# A minibinder for a helical face of a STAS/SEC14 domain-containing protein

The binder covers a surface formed mainly by two helical stretches of the STAS/SEC14 domain-containing protein from Pseudodesulfovibrio sp. zrk46, where nonpolar side chains lie among polar and charged ones. It is an 84-residue minibinder that meets this surface with its second and third helices. None of these binders has been made or assayed; all structures and outcomes are computed.

Target sequence, possibly one domain of the protein: MAVSINFIDKGTYVIAEPDGTISSHEEMTAYAKDIIRGAARLDRKKVLIRGQNITMQLSAYDTIAFAETMDEISLALGGYRIAVVTAEQSAKSRSMIETALVNRSVEYRVCTSEECALGWLRLD

Starting binder: MSELEEVKKEIEKLREEAKKPLSLKQIKSLLRRIKKLIEEVSESEGKGLTPEEVKENSDELAEIYFGALREYYRQERERRRRKQ

Predicted starting complex, target first:
């Protein structure tokens, strides 16, 4: 609803192309679950998220609320390796989310180029 | 002292506390206090703080929160390593 996601199966990894706006921690949670479900449906453990068309409008409260409920998301992300390509102006807000995920041992990286993402995913 | 001035004073206090070498328990206490202040700032919208003031100060508090959270997880990783 808030975000639509196109999935492209590359054989050894999946590309996720989300588009839309995330305005609450509930929408952020739903988005994270949609990514997981799409990758699971295609039976791919490596995900490249083209995040340049996501607008993040999360309040400080929503960002903290999402971080506090991360246990469920972190369990579901076990065994996955994920890179998000984002615009430079969005890197700060995504860094907070990266901090929460990496601190729970999730293999997750924020990149500003697809080259960085492919390297992180060990596909170059 | 206006509500905005009180909020900014408390933010500065929390920022200085976050710079100190803190124990895990002290960091947990700091995180709770920051979250409570974010809630109070949000509830003050239209009651002494403009929407812009709420956003600005809440964003500043979030930066302090995640800095402290990073230090919390750093110490947790060190504690787990020492048990192995």
């Amino acid at each position: 609803m808030a975000v639509s996601i196109n999935f492209i199966d590359k054989g050894t990894y999946v590309i996720a192309e989300p588009d839309g706006t995330i305005s609450s921690h509930e929408e952020m949670t739903a988005y994270a679950k949609d990514i997981i479900r799409g990758a699971a449906r295609l039976d791919r453990k490596k995900v490249l998220i083209r995040g340049q068309n996501i607008t993040m409008q999360l309040s400080a409260y929503d960002t903290i609320a999402f971080a506090e409920t991360m246990d469920e998301i972190s369990l579901a992300l076990g065994g996955y390796r994920i890179a998000v390509v984002t615009a430079e102006q969005s890197a700060k807000s995504r860094s907070m989310i990266e901090t929460a995920l990496v601190n729970r041992s999730v293999e997750y990286r924020v990149c500003t180029s697809e080259e960085c993402a492919l390297g992180w995913l060990r596909l170059d | 002292m206006s509500e905005l001035e009180e909020v900014k004073k408390e933010i500065e206090k929390l920022r200085e506390e976050a710079k100190k070498p803190l124990s895990l328990k002290q960091i947990k206490s700091l995180l709770r206090r920051i979250k409570k202040l974010i809630e109070e700032v949000s509830e003050s919208e239209g009651k002494g703080l403009t929407p812009e003031e709420v956003k600005e100060n809440s964003d500043e508090l979030a930066e302090i929160y995640f800095g402290a959270l990073r230090e919390y997880y750093r110490q947790e990783r060190e504690r787990r390593r020492r048990k192995q």

Each variant is built on the incumbent, the best design up to that point, and compared with it. Mutations always refer to the binder.

## The helix 2 and helix 3 faces

The variant p.Val41Ile/p.Ser42Arg/p.Glu63Met scores above the starting design and becomes the incumbent. On helix 2, Arg42 lies against target Tyr61, whereas serine has no lasting contact; position 41 stays off the target either way. On helix 3, Glu63 gives up a salt bridge to target Lys92 for a methionine that only grazes target Met96. Binder Ala62 also gains contact with that Met96, while binder Arg77 loses its hydrogen bond to target Asn103. A long arginine suits an aromatic neighbour, but no single mutation can be credited.

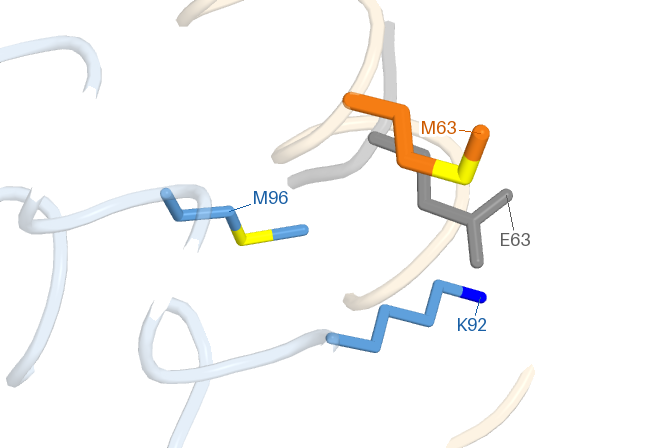
The p.Glu63Met site with target Lys92 and Met96, showing the old side chain in gray, the new one in orange and target residues in blue. These views use one predicted model apiece and draw its polar contacts as dashes; the discussion ignores those that don't recur across predictions.

With p.Ser58Lys, the modelled interaction gets much weaker. Ser58, on helix 3, just brushes target Ala60, and the lysine variant cannot be placed reliably on the target. There may be too little room here for a long side chain.

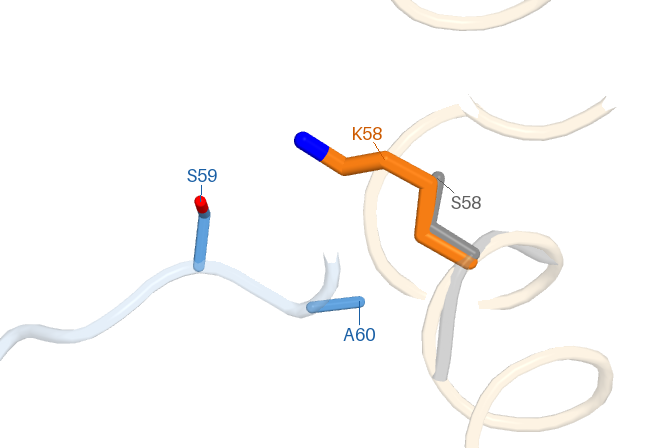
The p.Ser58Lys variant laid onto the incumbent's pose, beside target Ser59 and Ala60.

The combination p.Lys35Asn/p.Arg42Ser/p.Leu69His scores below the incumbent. It removes the helix 2 lysine that pairs with target Glu68 and the arginine resting on target Tyr61, along with a helix 3 leucine that skims target Asn103. No dependable pose emerges, so it is only an inference that the shorter, neutral residues on helix 2 fail to hold those partners.

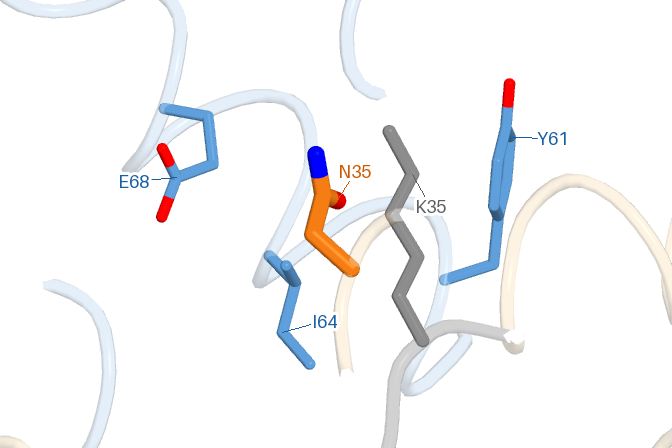
The p.Lys35Asn site with target Tyr61, Ile64 and Glu68.

## The patch around target Ile64 and its borders

For p.Ser58Met/p.Phe66Trp/p.Arg70Ser, all on helix 3, predicted binding is far weaker. The incumbent's Phe66 nestles among target Thr63, Ile64, Ala67 and Met96, while its Ser58 lightly touches target Ala60 and its Arg70 grazes target Thr99 and Asn103. The variant's placement is uncertain, though extra bulk at 58 or 66 could keep the helix from seating.

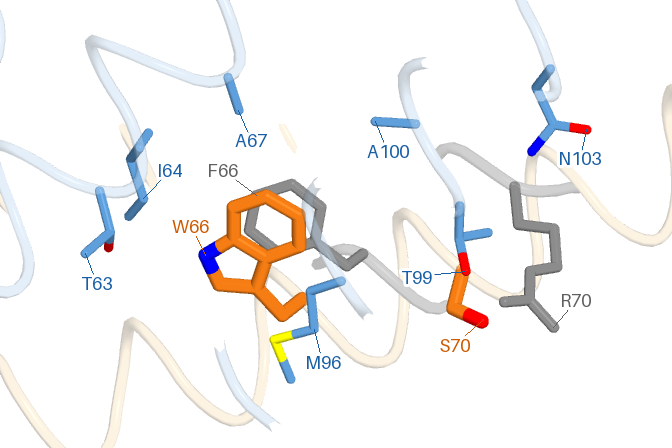
The p.Phe66Trp/p.Arg70Ser sites with target Thr63, Ile64, Ala67, Met96, Thr99, Ala100 and Asn103.

The pair p.Asp59Lys/p.Tyr65Phe falls far below the incumbent. On helix 3, Tyr65 leans on target Ile64 and hydrogen bonds to target Glu68; phenylalanine keeps the ring but lacks the hydroxyl. Binder Asp59, marginally in contact with target Ala60, has its charge reversed. Either change could be responsible, and there is no trustworthy pose to consult.

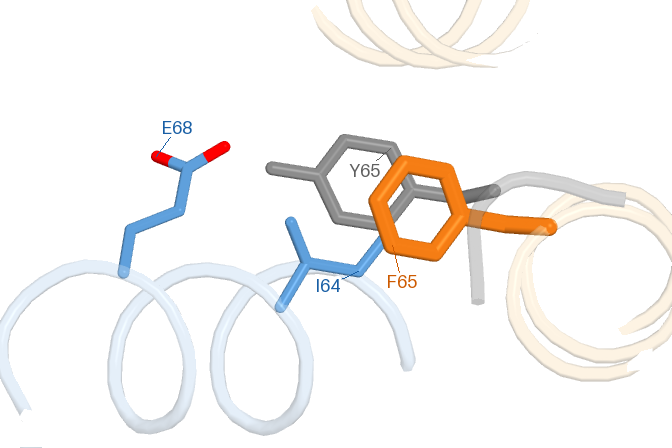
The p.Tyr65Phe site with target Ile64 and Glu68.

Introducing p.Ser58Trp/p.Tyr65Trp/p.Tyr73His greatly weakens the modelled interaction. Large indole rings replace the serine beside target Ala60 and the tyrosine on target Ile64. Further along helix 3, the binder loses Tyr73, which lies across target Asn103 and Arg104 and hydrogen bonds to the latter. Crowding is plausible, but the new contacts are unresolved.

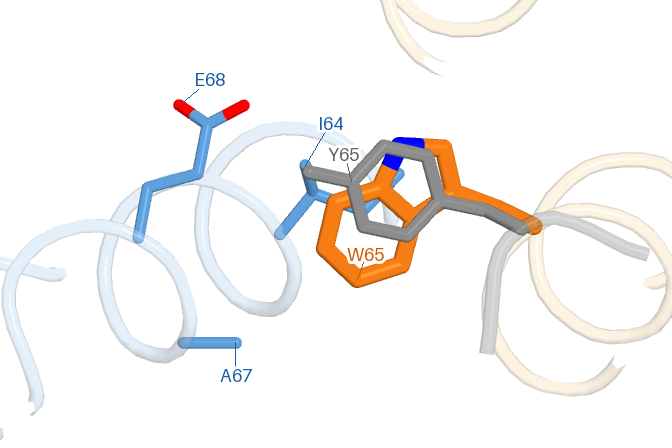
The p.Tyr65Trp site with target Ile64, Ala67 and Glu68.

The variant p.Met63Gln/p.Phe66Leu/p.Tyr73Leu scores about level with the incumbent and is not kept. Gln63 settles against target Met96. Leu66 contacts target Met96 and Thr99, with a backbone hydrogen bond to target Asn103, and Leu73 keeps the tyrosine's packing without its hydrogen bond. Binder Ala62, Tyr65 and Leu69 gain contact with target Ile64, Glu68 and Ala67, respectively. Meanwhile binder Ile38 and Arg42 leave target Tyr61, and Ala62 leaves target Met96. The gains and losses appear to cancel.

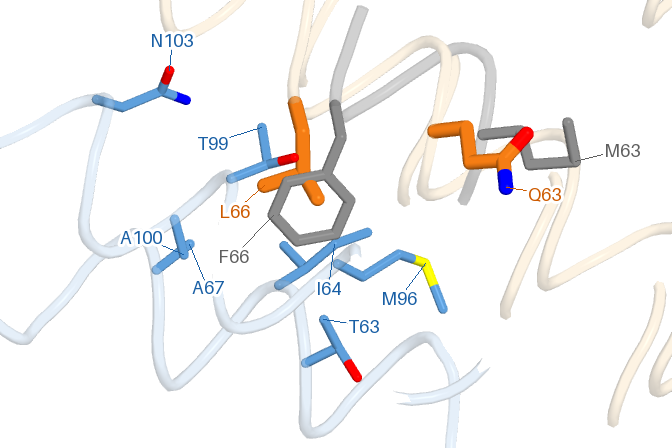
The p.Met63Gln/p.Phe66Leu sites with target residues including Ile64, Met96, Thr99 and Asn103.

With p.Arg42Trp/p.Ser58Arg, the design scores far lower. The arginine on target Tyr61 becomes a rigid ring system, and the serine near target Ala60 becomes long and cationic. No binding mode is well supported, but the result fits the idea of limited space at binder position 58.

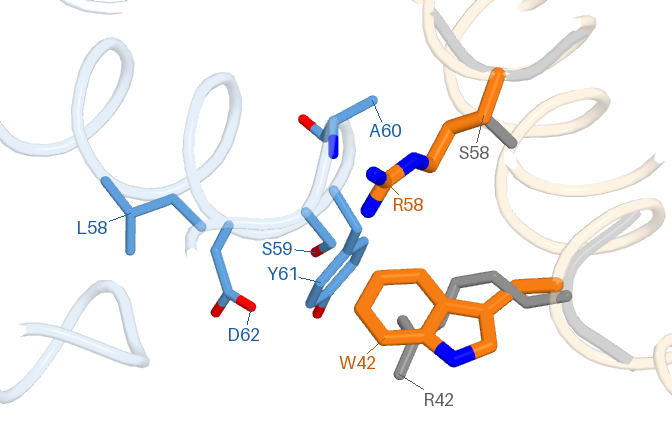
The p.Arg42Trp/p.Ser58Arg variant laid onto the incumbent's pose, with target Leu58 through Asp62.

Under p.Met63Val/p.Tyr65His, the modelled interaction weakens sharply. Met63 has only a glancing contact with target Met96, so Tyr65 seems the greater loss: histidine is shorter and more polar, and may not span target Ile64 and Glu68. The predicted complex is too uncertain to confirm this.

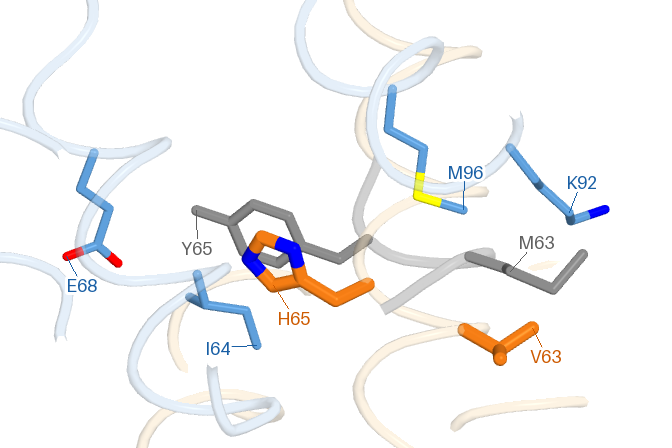
The p.Met63Val/p.Tyr65His sites with target Ile64, Glu68, Lys92 and Met96.

The set p.Arg42Gln/p.Tyr65Phe/p.Arg70His scores below the incumbent. It deletes the hydroxyl that bonds to target Glu68 and replaces two arginines, one on target Tyr61 and one at the fringe of target Thr99 and Asn103. Shorter reach may cost contacts, although where the replacements sit is unclear.

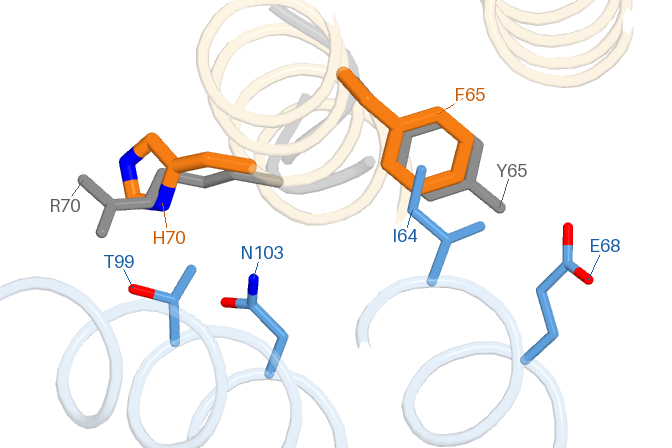
The p.Tyr65Phe/p.Arg70His sites with target Ile64, Glu68, Thr99 and Asn103.

For p.Tyr65Leu/p.Phe66His/p.Arg70Leu, expected binding is much weaker. Both aromatic residues covering target Ile64 are replaced, as is the arginine near target Thr99 and Asn103, and the binder finds no convincing position. A polar histidine probably suits the largely nonpolar patch less well than phenylalanine does.

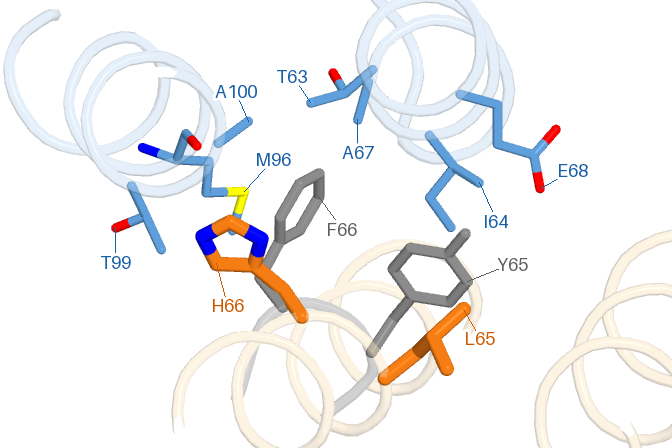
The p.Tyr65Leu/p.Phe66His sites laid onto the incumbent's pose, with target residues including Ile64, Ala67, Glu68 and Met96.

The combination p.Lys35Glu/p.Ala62Thr/p.Tyr65Phe lands far below the incumbent. Target Glu68 loses both its salt-bridge partner and the tyrosine hydroxyl, and may be repelled by the new glutamate. On helix 3, a branched threonine replaces the alanine tucked against target Ala60 and Met96. Without a reliable pose, repulsion and crowding both remain conjecture.

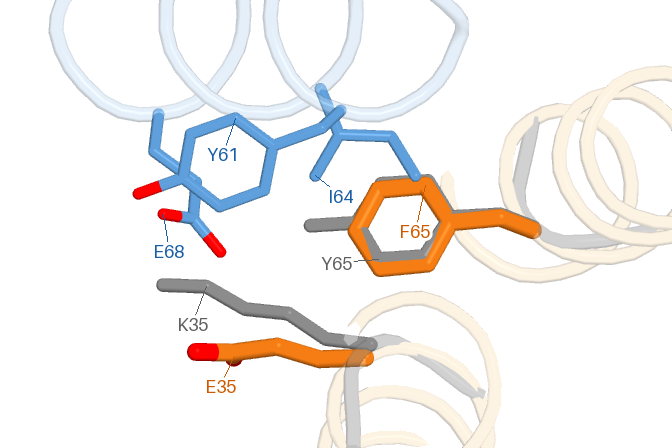
The p.Lys35Glu/p.Tyr65Phe sites laid onto the incumbent's pose, with target Tyr61, Ile64 and Glu68.

## The edges at target Arg104, Lys92 and Tyr61

With p.Leu69Asp, the modelled interaction gets much stronger, and this variant becomes the incumbent. Where leucine merely skims target Asn103, aspartate hydrogen bonds to it and forms a salt bridge with target Arg104. Elsewhere, binder Lys35 gains contact with target Ile64 and binder Asp59 pairs with target Lys92, while binder Tyr73 loses its hydrogen bond to target Arg104. The gain belongs to this one mutation, probably because a carboxylate complements an amide and a positive guanidinium as a hydrocarbon cannot.

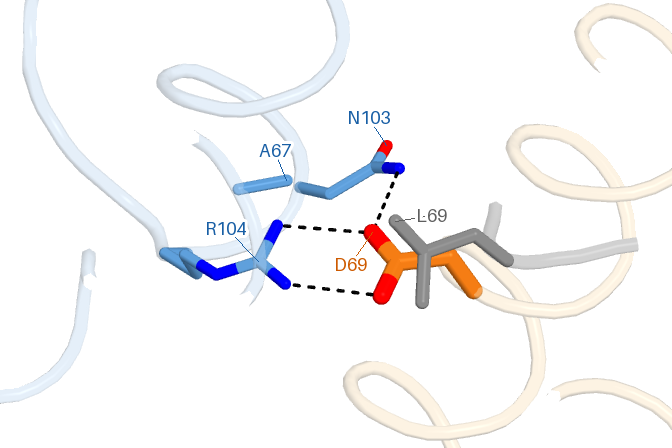
The p.Leu69Asp site with target Ala67, Asn103 and Arg104.

The pair p.Asp59Pro/p.Asp69Glu scores far below the new incumbent. Glu69 preserves both polar links to target Asn103 and Arg104. Pro59 loses the salt bridge to target Lys92 and only brushes target Ala60 and Met96, and binder Lys35 comes off target Ile64. Proline may also distort helix 3, since it lacks a backbone amide hydrogen, but a cost from the longer acid at 69 cannot be excluded.

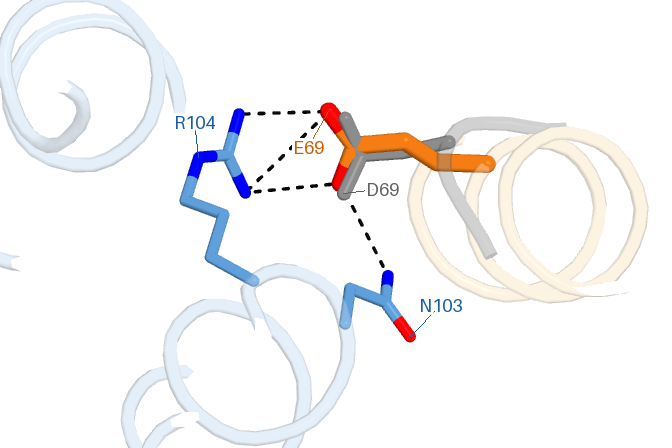
The p.Asp69Glu site with target Asn103 and Arg104.

Introducing p.Arg42Tyr/p.Tyr73Asp makes the predicted interaction far weaker. Binder residue 42 shifts from target Tyr61 to target Ser59, and Asp73 still meets target Asn103 but no longer Arg104. Besides the lost packing, an acid at 73 may be unwelcome near target Asp71.

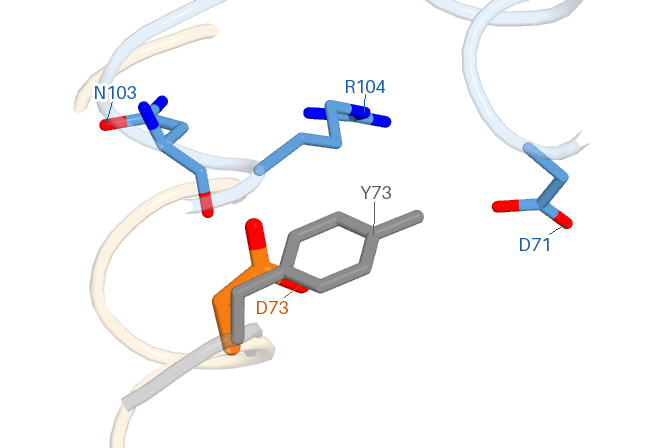
The p.Tyr73Asp site with target Asp71, Asn103 and Arg104.

The variant p.Lys55Glu/p.Tyr73Lys scores above the incumbent, and both mutations carry forward. Lys73 keeps the packing against target Asn103 and Arg104 and adds a salt bridge to target Asp71, which seems to outweigh having its positive charge near that arginine. Position 55, on helix 3, has no persistent target contact before or after, but its charge reversal could still contribute.

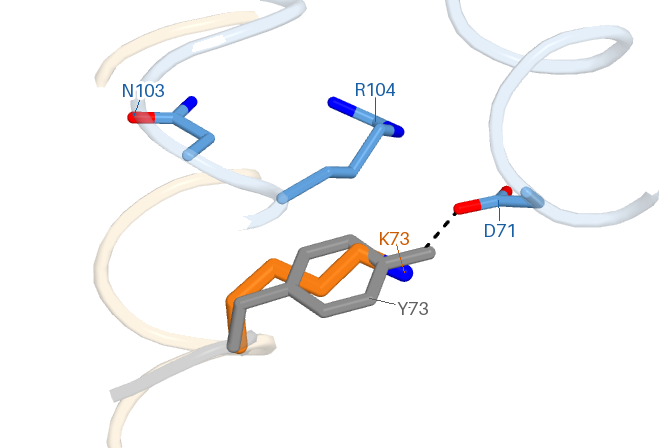
The p.Tyr73Lys site with target Asp71, Asn103 and Arg104.

Under p.Ile38Ala/p.Arg42Phe, on helix 2, the modelled interaction gets weaker. Ala38 still touches target Tyr61 but offers less surface than isoleucine, and Phe42 meets target Ser59 instead of that ring. Binder Lys35 picks up a contact with target Tyr61, apparently too little to compensate.

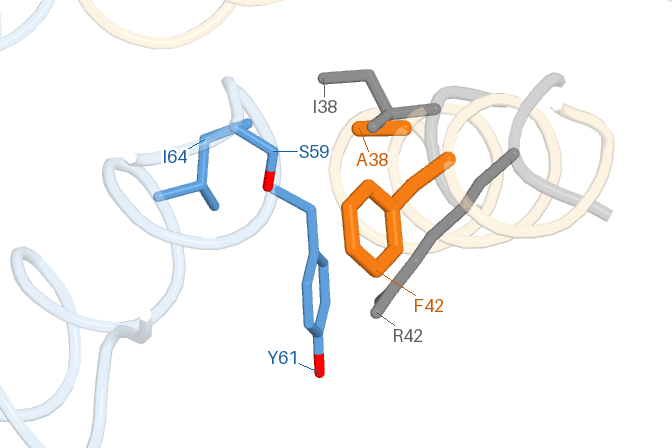
The p.Ile38Ala/p.Arg42Phe sites with target Ser59, Tyr61 and Ile64.

The pair p.Asp59Glu/p.Lys73Arg scores far below the incumbent. Glu59 keeps the salt bridge to target Lys92 and adds packing against it and target Met96. Arg73 reproduces the lysine's contacts with target Asp71, Asn103 and Arg104, including the close approach of like charges. These contacts do not explain the drop.

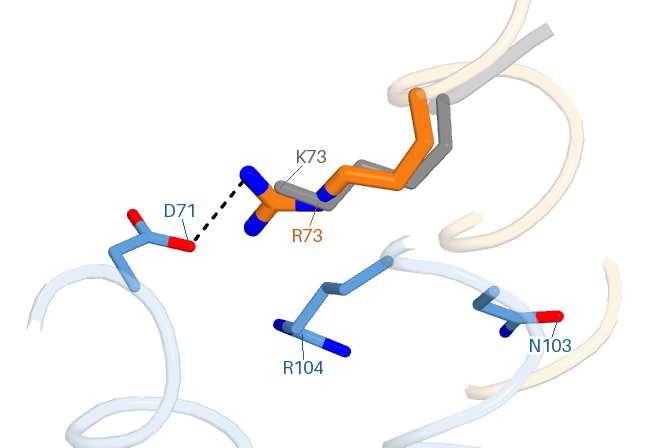
The p.Lys73Arg site with target Asp71, Asn103 and Arg104.

## The whole interface

The best design carries p.Val41Ile/p.Ser42Arg/p.Lys55Glu/p.Glu63Met/p.Leu69Asp/p.Tyr73Lys. It scores far above the start, and its interface is predicted with confidence.

Final binder: MSELEEVKKEIEKLREEAKKPLSLKQIKSLLRRIKKLIEEIRESEGKGLTPEEVEENSDELAMIYFGADREYKRQERERRRRKQ

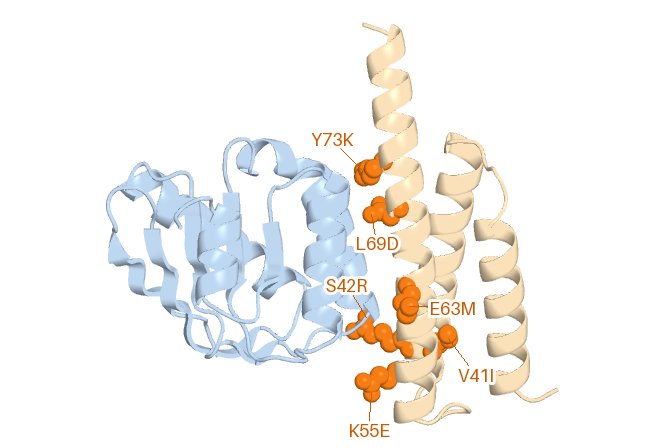
The final complex, with the target in pale blue, the binder in pale orange and side chains that differ from the start as orange spheres.

The predictions favor a nonpolar centre bordered by matched charges. In the centre, binder Phe66 covers target Thr63, Ile64, Ala67, Met96, Thr99 and Ala100, with binder Tyr65 on target Ile64 and the small binder Ala62 on target Met96. Helix 2 presents Ile38, Glu39 and Arg42 to target Tyr61, and a positive Lys35 to target Glu68.

At the polar edges, the clearest preference is for aspartate at binder position 69, facing target Asn103 and Arg104. The best design also pairs its Lys73 with target Asp71 and its Asp59 with target Lys92. Its Arg70 lies against target Asn103, whose backbone accepts a hydrogen bond from binder Arg77.

The predictions argue against enlarging binder Ser58, replacing Tyr65, removing the positive charge at 35, or placing an aromatic ring at 42 or an acid at 73. Apart from lysine at 58, these cautions rest on combined mutations. Matching charge alone appears insufficient: at binder positions 59, 69 and 73, the favored set is aspartate, aspartate and lysine, and the variants that bring in glutamate or arginine there score far lower.